# Editing a helical minibinder against a bacterial lysophospholipase

The starting design was an 85-residue minibinder with two helices resting against lysophospholipase L2 PldB, an alpha/beta hydrolase from Eubacteriales. All structures and binding effects here came from computation rather than experiment.

Target, possibly a single domain: MCKNIKKTIAIFTMMVLMTLCFELPYQQVFAFDKTSLEGIYVSEENYEEKMKDIVEPYIDNIKETGFVQGQEGIDIYYEMYKLNDSKGNIVISHGFSESLEKYNEIIYYFLNQGYSVFGLEHRGHGRSGSLGVKDKSQINVKDFEHYVLDLKELMDKVVMPNSDGEKVFLFAHSMGGGIGSKFLEEYPEYFDAAVLTSPMLEINTGKVPSSIVKLIANTSVALSFGDKYIAGQGKYDDTYDLKGSDTSSDARCRYYHNIVSGNEELQRGGASYNWLQTSIYATKEITNKENAAKVEIPVILMQADKDDFVRPGGQNNFTKYAQDCDKVFYEESKHGIFRENDKILHEYLNNLFAFYEANL

Starting binder: MSESEEELRAKLEKLDAAAETVQEIKRMGEDLLEEAGDDEEAREAGEILLEVYDDFWPELVEKYQKVKEELDDDDDDDDDDDDDD

Predicted complex (target, then binder):
């Protein structure tokens, strides 16, 4: 009867372990308390007034700014929001045509949760200056790796020296998620965990087949047309367009639109064929099995349902091949999940902070 | 500048290949527009491809003509010199 005794002992042991796990709820002392942001949330009602009167003064009182010298001697602008006795550090990698002002609300939440915050403006964006050839608003980069190396310079010169030995987390959106993913693959020693929000891992080319878009990009560069705007894109246009934007929130869309419209230094339009070519190749490299498998840290990938800017295929491949990557899908969300309407945003923030808290 | 005849002819071959590509892009754009009906995304794709053609074709022709002129000028401008002595 040794078989029956061994089976009985194994079943009992498994049941005892399960009971012990359920009877030790105090071991969740580091779980994110989703009520901690009640009363802090900035609702869409009176949004601009609350951002101007509460959020902006709060974060500006903490903000320090500076520059690091990026690739080819380009000055790369950064912001540092260093807290005394922070529990950890979050580094922001922003998306295409953005400035750090788009992140004012989420910076406010990071600081309220006890995280120090760092961010750069990628080359050709905001206070890092213009690389446009056709006009100042053009996004024009010939080598996607320069984005990655600029982020590395920020990490080496600003973030790591000011991290106080605490955990360092990535927060990356869209193009900044592509840059962040490539950084994680090439420099695995810097970040302890990462949040990738709608990362640009496969560019949406509409009904034009991706092979044709690649052919167009390669042909344009071969003809020395790389500095032209991508067909269908052009210089900055201050027309307000909620429907074409990355959010369904009129309040959040209008807030950032008004900031950019009032500040020429932040104004950016479409991309060059140089940018298209190097970005197509980078997204293919990032999402192949060998490269994505280099990412061993915990990653959460936040995927938007109604994303008109990036396709899900590259995100699905990255999630599949990275060693410890979970994907969360946000029904009805447009590309800018982190600035969506209040319902979507609050669910997103709960997941985001639960993830960061679990990795402290 | 002293590009050889060989280098200039290689440039013309590349420009000819690019011209075939740009003409195919135009044809794809025309086909998408013809077949789009009420499909707004297919119409946009066709319009984008025709915009690529409109952007590339005139400058491609100009580049081709410039290389051809350099071939002709090199043949005529080989110096010489010398010699009247």
């Amino acid at each position: 009867m040794c078989k029956n005794i061994k089976k009985t002992i194994a079943i009992f042991t498994m049941m005892v372990l399960m009971t012990l796990c359920f009877e030790l709820p105090y071991q969740q002392v580091f779980a994110f308390d989703k009520t901690s942001l009640e009363g802090i949330y900035v609702s869409e009602e009176n949004y601009e007034e609350k951002m101007k009167d509460i959020v902006e003064p709060y974060i500006d009182n903490i903000k320090e700014t500076g520059f690091v010298q990026g690739q080819e001697g380009i000055d790369i602008y950064y912001e540092m929001y260093k807290l005394n006795d922070s529990k950890g550090n979050i580094v922001i990698s922003h998306g295409f045509s953005e400035s750090l002002e788009k992140y004012n609300e989420i910076i406010y939440y990071f600081l309220n949760q006890g995280y120090s915050v760092f961010g750069l403006e990628h080359r050709g964006h905001g206070r890092s200056g213009s690389l446009g050839v056709k006009d100042k608003s053009q996004i024009n980069v010939k080598d996607f790796e320069h984005y990655v190396l600029d982020l590395k310079e920020l990490m080496d010169k600003v973030v790591m020296p000011n991290s106080d030995g605490e955990k360092v987390f990535l927060f990356a959106h869209s193009m900044g998620g592509g840059i962040g993913s490539k950084f994680l693959e090439e420099y695995p020693e810097y970040f302890d965990a990462a949040v990738l929000t709608s990362p640009m891992l496969e560019i949406n080319t509409g009904k034009v087949p991706s092979s044709i878009v690649k052919l167009i990009a390669n042909t344009s560069v071969a003809l020395s047309f790389g500095d032209k705007y991508i067909a269908g894109q052009g210089k900055y246009d201050d027309t307000y367009d909620l429907k074409g934007s990355d959010t369904s929130s009129d309040a959040r869309c209008r807030y950032y639109h008004n900031i950019v419209s009032g500040n020429e230094e932040l104004q950016r339009g479409g991309a060059s064929y140089n940018w298209l070519q190097t970005s197509i190749y980078a997204t293919k490299e990032i999402t192949n099995k060998e490269n994505a498998a280099k990412v061993e840290i915990p990653v959460i990938l936040m995927q938007a349902d109604k994303d008109d800017f990036v396709r899900p295929g590259g995100q699905n491949n990255f999630t599949k091949y990275a060693q410890d990557c979970d994907k969360v899908f946000y029904e009805e969300s447009k590309h800018g999940i982190f600035r969506e309407n209040d319902k979507i945003l609050h669910e997103y923030l709960n997941n985001l902070f639960a993830f960061y808290e679990a990795n402290l | 500048m002293s590009e050889s005849e060989e280098e200039l002819r290689a440039k013309l071959e590349k420009l000819d290949a690019a011209a075939e590509t740009v003409q195919e892009i135009k044809r794809m754009g025309e086909d998408l527009l013809e077949e789009a009906g009420d499909d707004e995304e297919a119409r946009e794709a066709g319009e984008i491809l025709l915009e690529v053609y409109d952007d590339f074709w005139p400058e491609l022709v100009e580049k081709y003509q410039k290389v051809k002129e350099e071939l002709d000028d090199d043949d005529d401008d080989d110096d010489d010199d010398d010699d009247d002595d």

Residues numbered above 200 belong to the target, and the rest to the binder. On helix 1, Ala18, Thr21, Ile25 and Met28 followed a hydrophobic ridge of Leu223, Leu215, Ile216 and Ile212. Helix 2 ran from Lys207 past Val208 and Ala231 to Phe225, with Phe56 nestled among aliphatic and aromatic neighbours. At the edges, Asp39 formed a salt bridge with Lys207, and Glu59 with Lys228.

## 1. Positions 41 and 48

Glu41 to Arg with Ile48 to Ala ranked worse than the start. Arg41 gained a salt bridge to Asp308, but the short Ala48 hardly reached Ala231, and Phe56 lost Ile216. The new ion pair probably could not repay the lost hydrophobic contact.

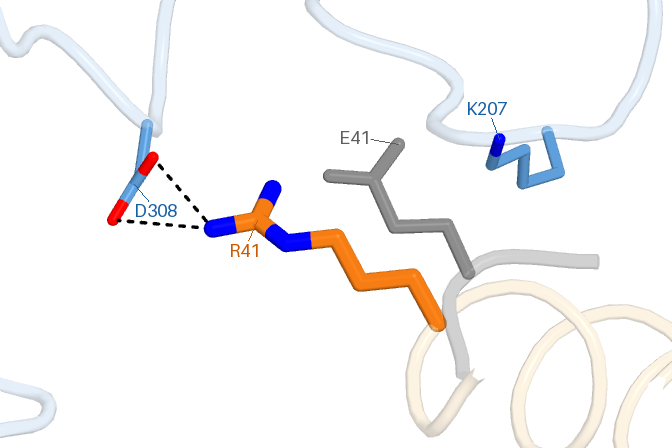
Glu41 to Arg near Lys207 and Asp308, with the old side chain gray, the new one orange and target residues blue. Here and below, any dashes link polar atoms that lie close in one sampled model; the text follows the consensus of the predictions, so the two can differ.

## 2. Positions 45 and 49

Ala45 to Leu with Leu49 to Asn was predicted to be severely damaging. The original residues met Lys207 and Val208, but the variant could not be placed reliably. Crowding at 45 or a polar amide beside Val208 are only possible explanations.

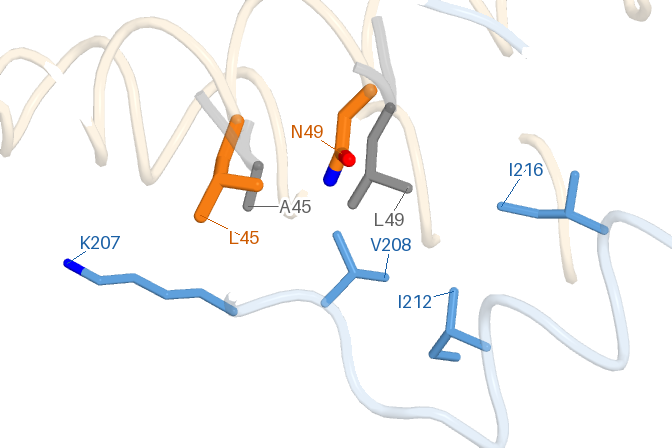
Ala45 to Leu and Leu49 to Asn, with target Lys207 and Val208.

## 3. Positions 21, 25, 51 and 63

Thr21 to Leu, Ile25 to Phe, Glu51 to Trp and Lys63 to Phe together came out far behind in the prediction. Phe25 added Leu215, and Asp55 paired with Lys228. However, position 51 lost its hydrogen bond to the Gly232 backbone, position 63 left Phe225, and Leu49 left Val208. The larger hydrophobic groups may have disturbed the overall fit.

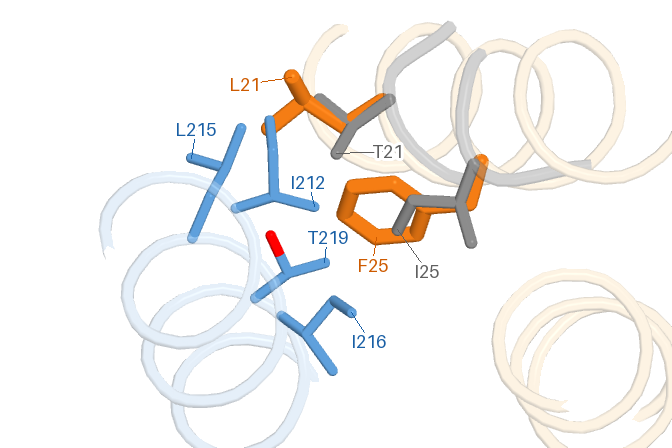
Ile25 to Phe and Thr21 to Leu, with target Leu215 and Ile216.

## 4. Positions 25, 48, 60 and 63

Combining Ile25 to Lys, Ile48 to Trp, Leu60 to Ile and Lys63 to Val ranked far worse. Trp48 reached Val208, Val213 and Ile216, and Ile60 added Phe225, but Val63 had no lasting contact. Lys25 shifted from Ile216 to Ile212, bringing a charge to the nonpolar ridge, which plausibly helped cancel the gains.

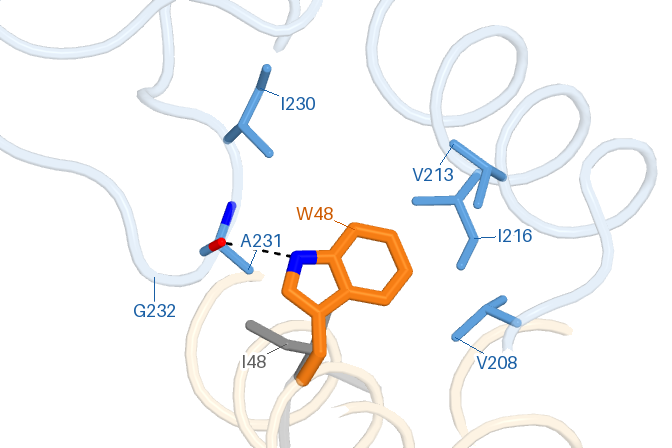
Ile48 to Trp, with target Val208, Val213, Ile216 and Ala231.

## 5. Positions 18 and 42

Ala18 to Tyr with Ala42 to Asn was predicted to be tolerated, without gain, so the start remained the working design. Tyr18 spread from Leu223 onto Thr219 and Ala222, Asn42 only grazed Lys207, and Glu41 took over Asp39's salt bridge.

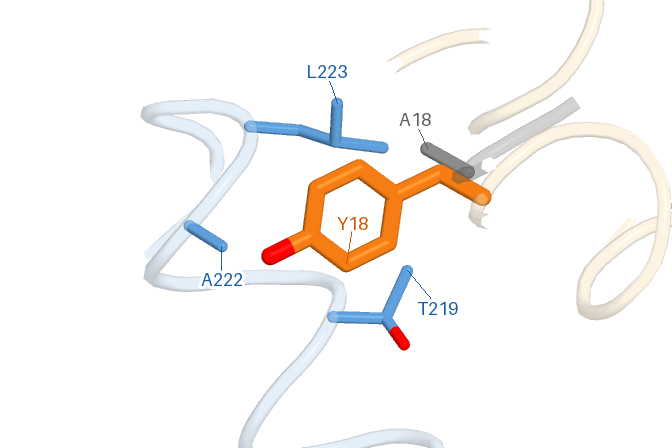
Ala18 to Tyr, with target Thr219, Ala222 and Leu223.

## 6. Positions 18 and 48

Ala18 to Gly with Ile48 to Trp ranked better, and both edits entered the working design. Where isoleucine had met only Ala231, the indole also covered Val208, Val213 and Ile216 and hydrogen-bonded to the Ala231 backbone. Tryptophan suits such a site, offering a broad nonpolar face and an NH donor. Gly18 loosened contact with Leu223, so Trp48 was the likelier contributor, though it was never tested alone.

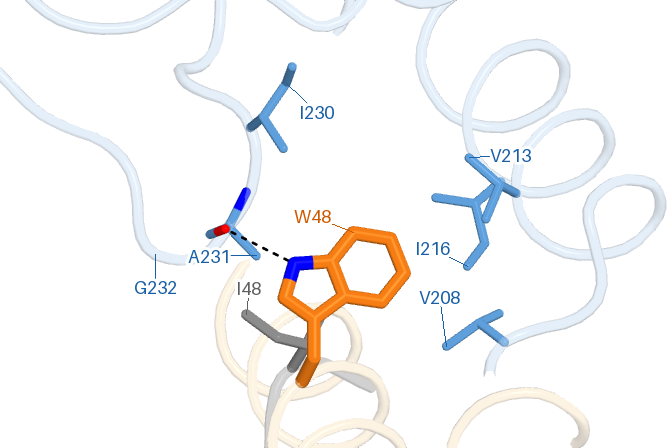
Ile48 to Trp among target Val208, Val213, Ile216 and Ala231.

## 7. Positions 51 and 56

Glu51 to Leu with Phe56 to Leu ranked about level with the new working design and was not kept. Leu51 lost the Gly232 hydrogen bond, and Leu56 gave up Ile216, Ser220 and Tyr273. New links from Asp55 to Lys228 and from Lys63 to the Leu223 backbone may have compensated.

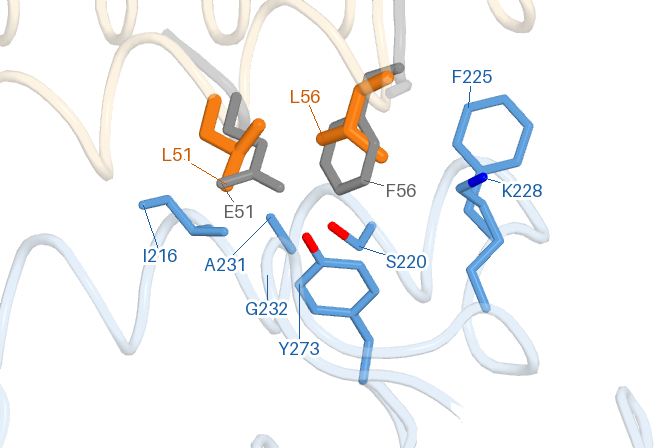
Phe56 to Leu and Glu51 to Leu, with target Phe225, Lys228 and Ala231.

## 8. Positions 42, 55, 56 and 60

Ala42 to Leu, Asp55 to Asn, Phe56 to Leu and Leu60 to Ile were jointly predicted to be advantageous, and all were carried forward. Leu42 reached Lys207, whose salt bridge passed from Asp39 to Glu41. Unlike the loosely engaged aspartate, Asn55 rested against Ala231 and hydrogen-bonded to Tyr273. Leu56 retained Phe225 and Tyr273, Ile60 kept its predecessor's partners, and Lys63 bonded to the Leu223 backbone. The smaller residue at 56 may have let Asn55 approach Tyr273, but no edit was isolated.

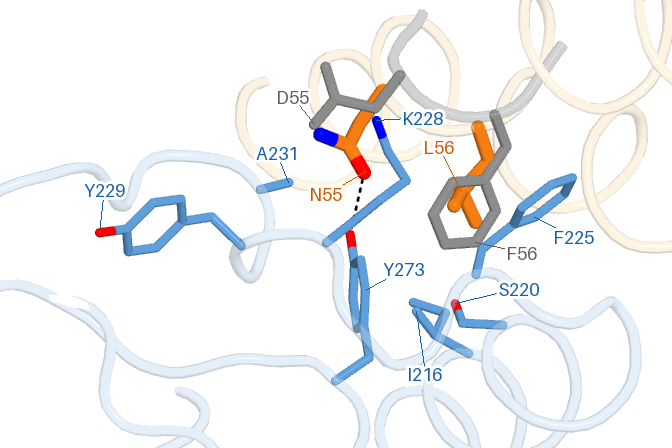
Phe56 to Leu and Asp55 to Asn, with target Phe225, Ala231 and Tyr273.

## 9. Positions 25, 28, 51 and 59

The variant with Ile25 to Arg, Met28 to Phe, Glu51 to Asp and Glu59 to Asp ranked far worse. Phe28 still met Ile212, Asp51 stayed marginal, and Asp59 kept the Lys228 salt bridge. Arg25 abandoned Ile216 for Leu215, making a charge on the hydrophobic ridge the main suspect again.

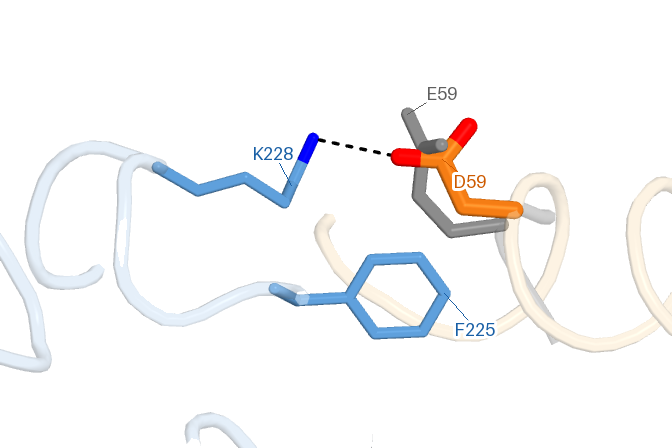
Glu59 to Asp, with target Phe225 and Lys228.

## 10. Positions 14, 21, 59 and 60

Lys14 to Leu, Thr21 to Tyr, Glu59 to Tyr and Ile60 to Val fell far behind in the prediction. The helix 1 partners were unchanged, suggesting trouble on helix 2. There, neutral Tyr59 could not form the Lys228 salt bridge, the shorter Val60 lost Leu223, and both Asn55 and Leu56 parted from Tyr273.

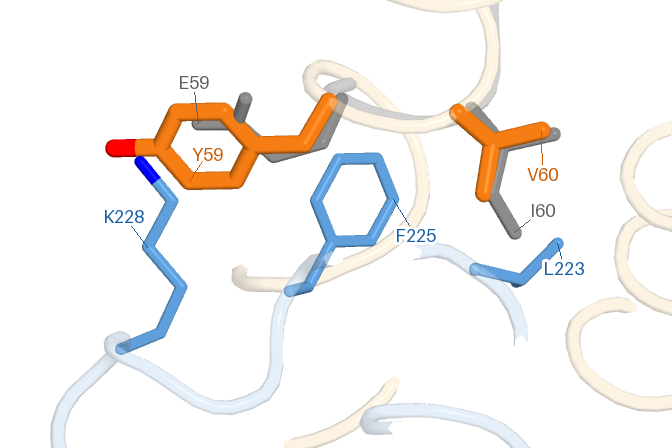
Glu59 to Tyr and Ile60 to Val, with target Leu223, Phe225 and Lys228.

## 11. Positions 41, 45, 51 and 56

Glu41 to Ser, Ala45 to Arg, Glu51 to Phe and Leu56 to Pro were predicted to be very damaging together. No dependable binding arrangement emerged, so any explanation rests on chemistry. Proline could have distorted helix 2, while removing an acid and adding arginine beside Lys207 could have turned attraction into repulsion.

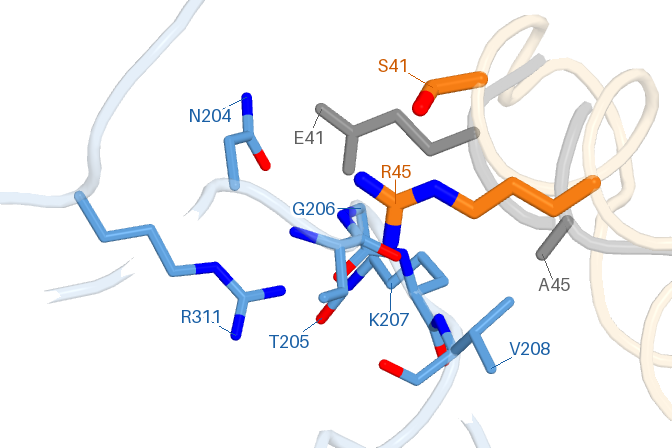
Ala45 to Arg and Glu41 to Ser, laid onto the earlier design's pose near target Gly206, Lys207 and Val208.

## 12. Positions 28, 42, 49 and 56

With Met28 to Tyr, Leu42 to Ile, Leu49 to Thr and Leu56 to Phe, the design ranked worse. Tyr28 added Pro209, Ile42 held Lys207, and Phe56 regained Ile216 and Ser220. Yet Thr49 scarcely reached Val208, and Asn55 lost both Ala231 and its Tyr273 hydrogen bond, consistent with competition between Asn55 and a ring at 56.

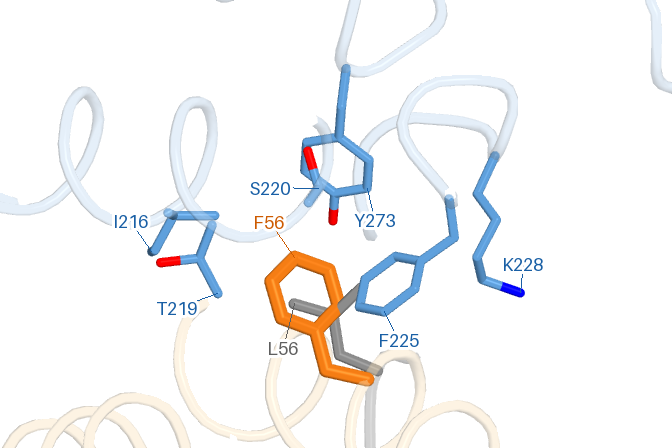
Leu56 to Phe, with target Ile216, Ser220, Phe225 and Tyr273.

## 13. Positions 40 and 59

Glu40 to Pro with Glu59 to Asp was predicted to be tolerated but was not adopted. Position 40 stayed clear of the target, and Asp59 preserved the Phe225 contact and Lys228 salt bridge. This suggested that variant 9 had suffered mainly from its other edits.

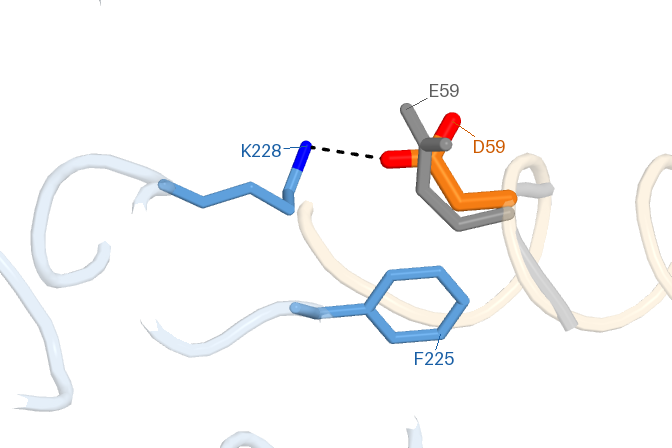
Glu59 to Asp beside target Phe225 and Lys228.

## 14. Positions 14, 25, 49 and 51

Lys14 to Tyr, Ile25 to Leu, Leu49 to Tyr and Glu51 to Asp ranked far worse. Positions 14 and 51 remained peripheral, and Leu25 kept Ile216. Tyr49 extended to Ile212, while Met28 lost that residue and Thr21 lost Thr219. The bulky ring may have displaced helix 1.

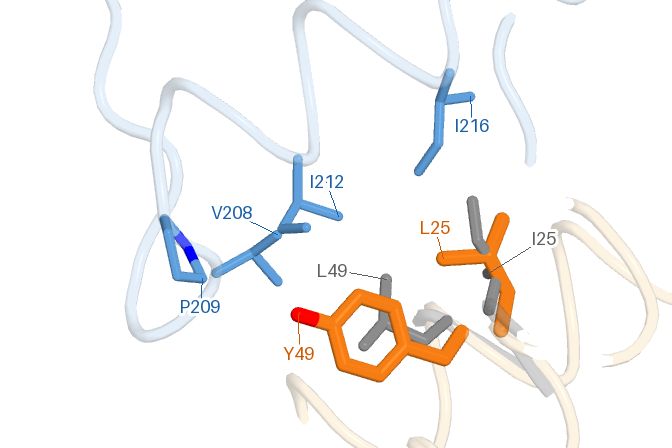
Leu49 to Tyr and Ile25 to Leu, with target Val208, Ile212 and Ile216.

## 15. Positions 59 and 70

Pairing Glu59 to Asp with Glu70 to Ala left the ranking about the same, and the working design stood. Position 70 lay outside the interface, and Asp59 again paired with Lys228. Charge seemed to matter more at 59 than length.

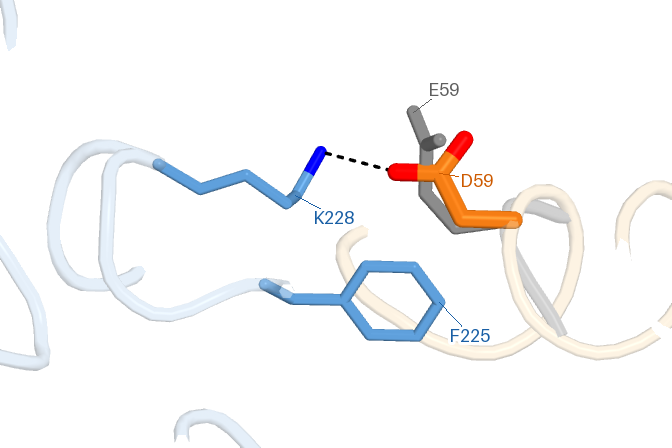
Glu59 to Asp near target Phe225 and Lys228.

## 16. Positions 4 and 45

Ser4 to Arg with Ala45 to Ser came out roughly even in the prediction and was not retained. Position 4 did not engage the target. Ser45 kept the Lys207 contact and added a hydrogen bond to its backbone, perhaps only repaying the cost of stripping water from the hydroxyl.

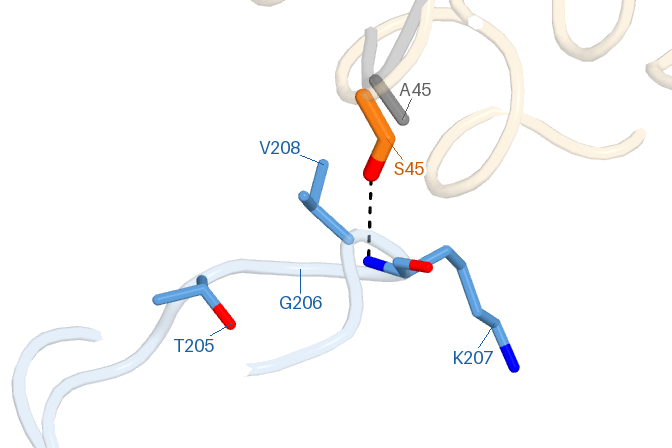
Ala45 to Ser, with target Gly206, Lys207 and Val208.

## The final design and what the target favors

Variant 8 was the best overall, ranking better than the start with a confidently predicted interface. It carried Ala18 to Gly, Ala42 to Leu, Ile48 to Trp, Asp55 to Asn, Phe56 to Leu and Leu60 to Ile.

Final binder: MSESEEELRAKLEKLDAGAETVQEIKRMGEDLLEEAGDDEELREAGEWLLEVYDNLWPEIVEKYQKVKEELDDDDDDDDDDDDDD

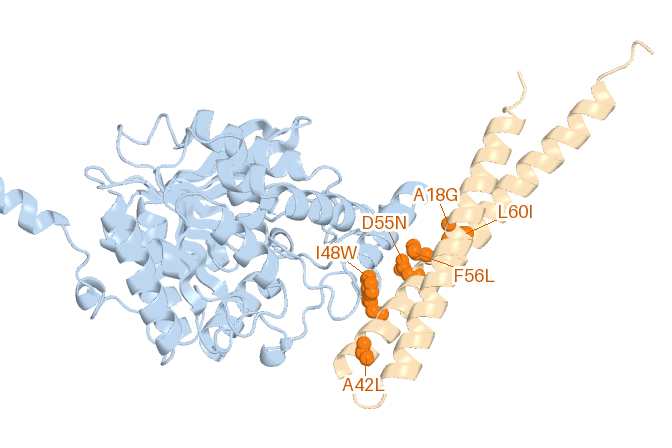
The final complex, with the target pale blue, the binder pale orange and side chains that differ from the start as orange spheres.

The predictions favor a hydrophobic centre: tryptophan at 48 against Val208, Val213 and Ile216, supported by Ile25, Met28, Leu49 and Val52. Further along, they favor Asn55 bonded to Tyr273, beside medium-sized aliphatic residues at 56 and 60 covering Phe225 and Leu223. At the edges, they favor acids near the target's lysines, with Glu41 and Leu42 at Lys207 and either Glu or Asp at 59 for Lys228. A small residue fits at 45, and lysine suits 63.

The predictions argue against charge at 25, a small residue at 48, polar or bulky replacements at 49, large residues at 45, loss of the acid at 59, and proline in the middle of helix 2. Each caution is an inference from combined edits. Extra contact alone did not reliably improve predicted binding, and several variants that gained it in one place gave up useful contacts elsewhere.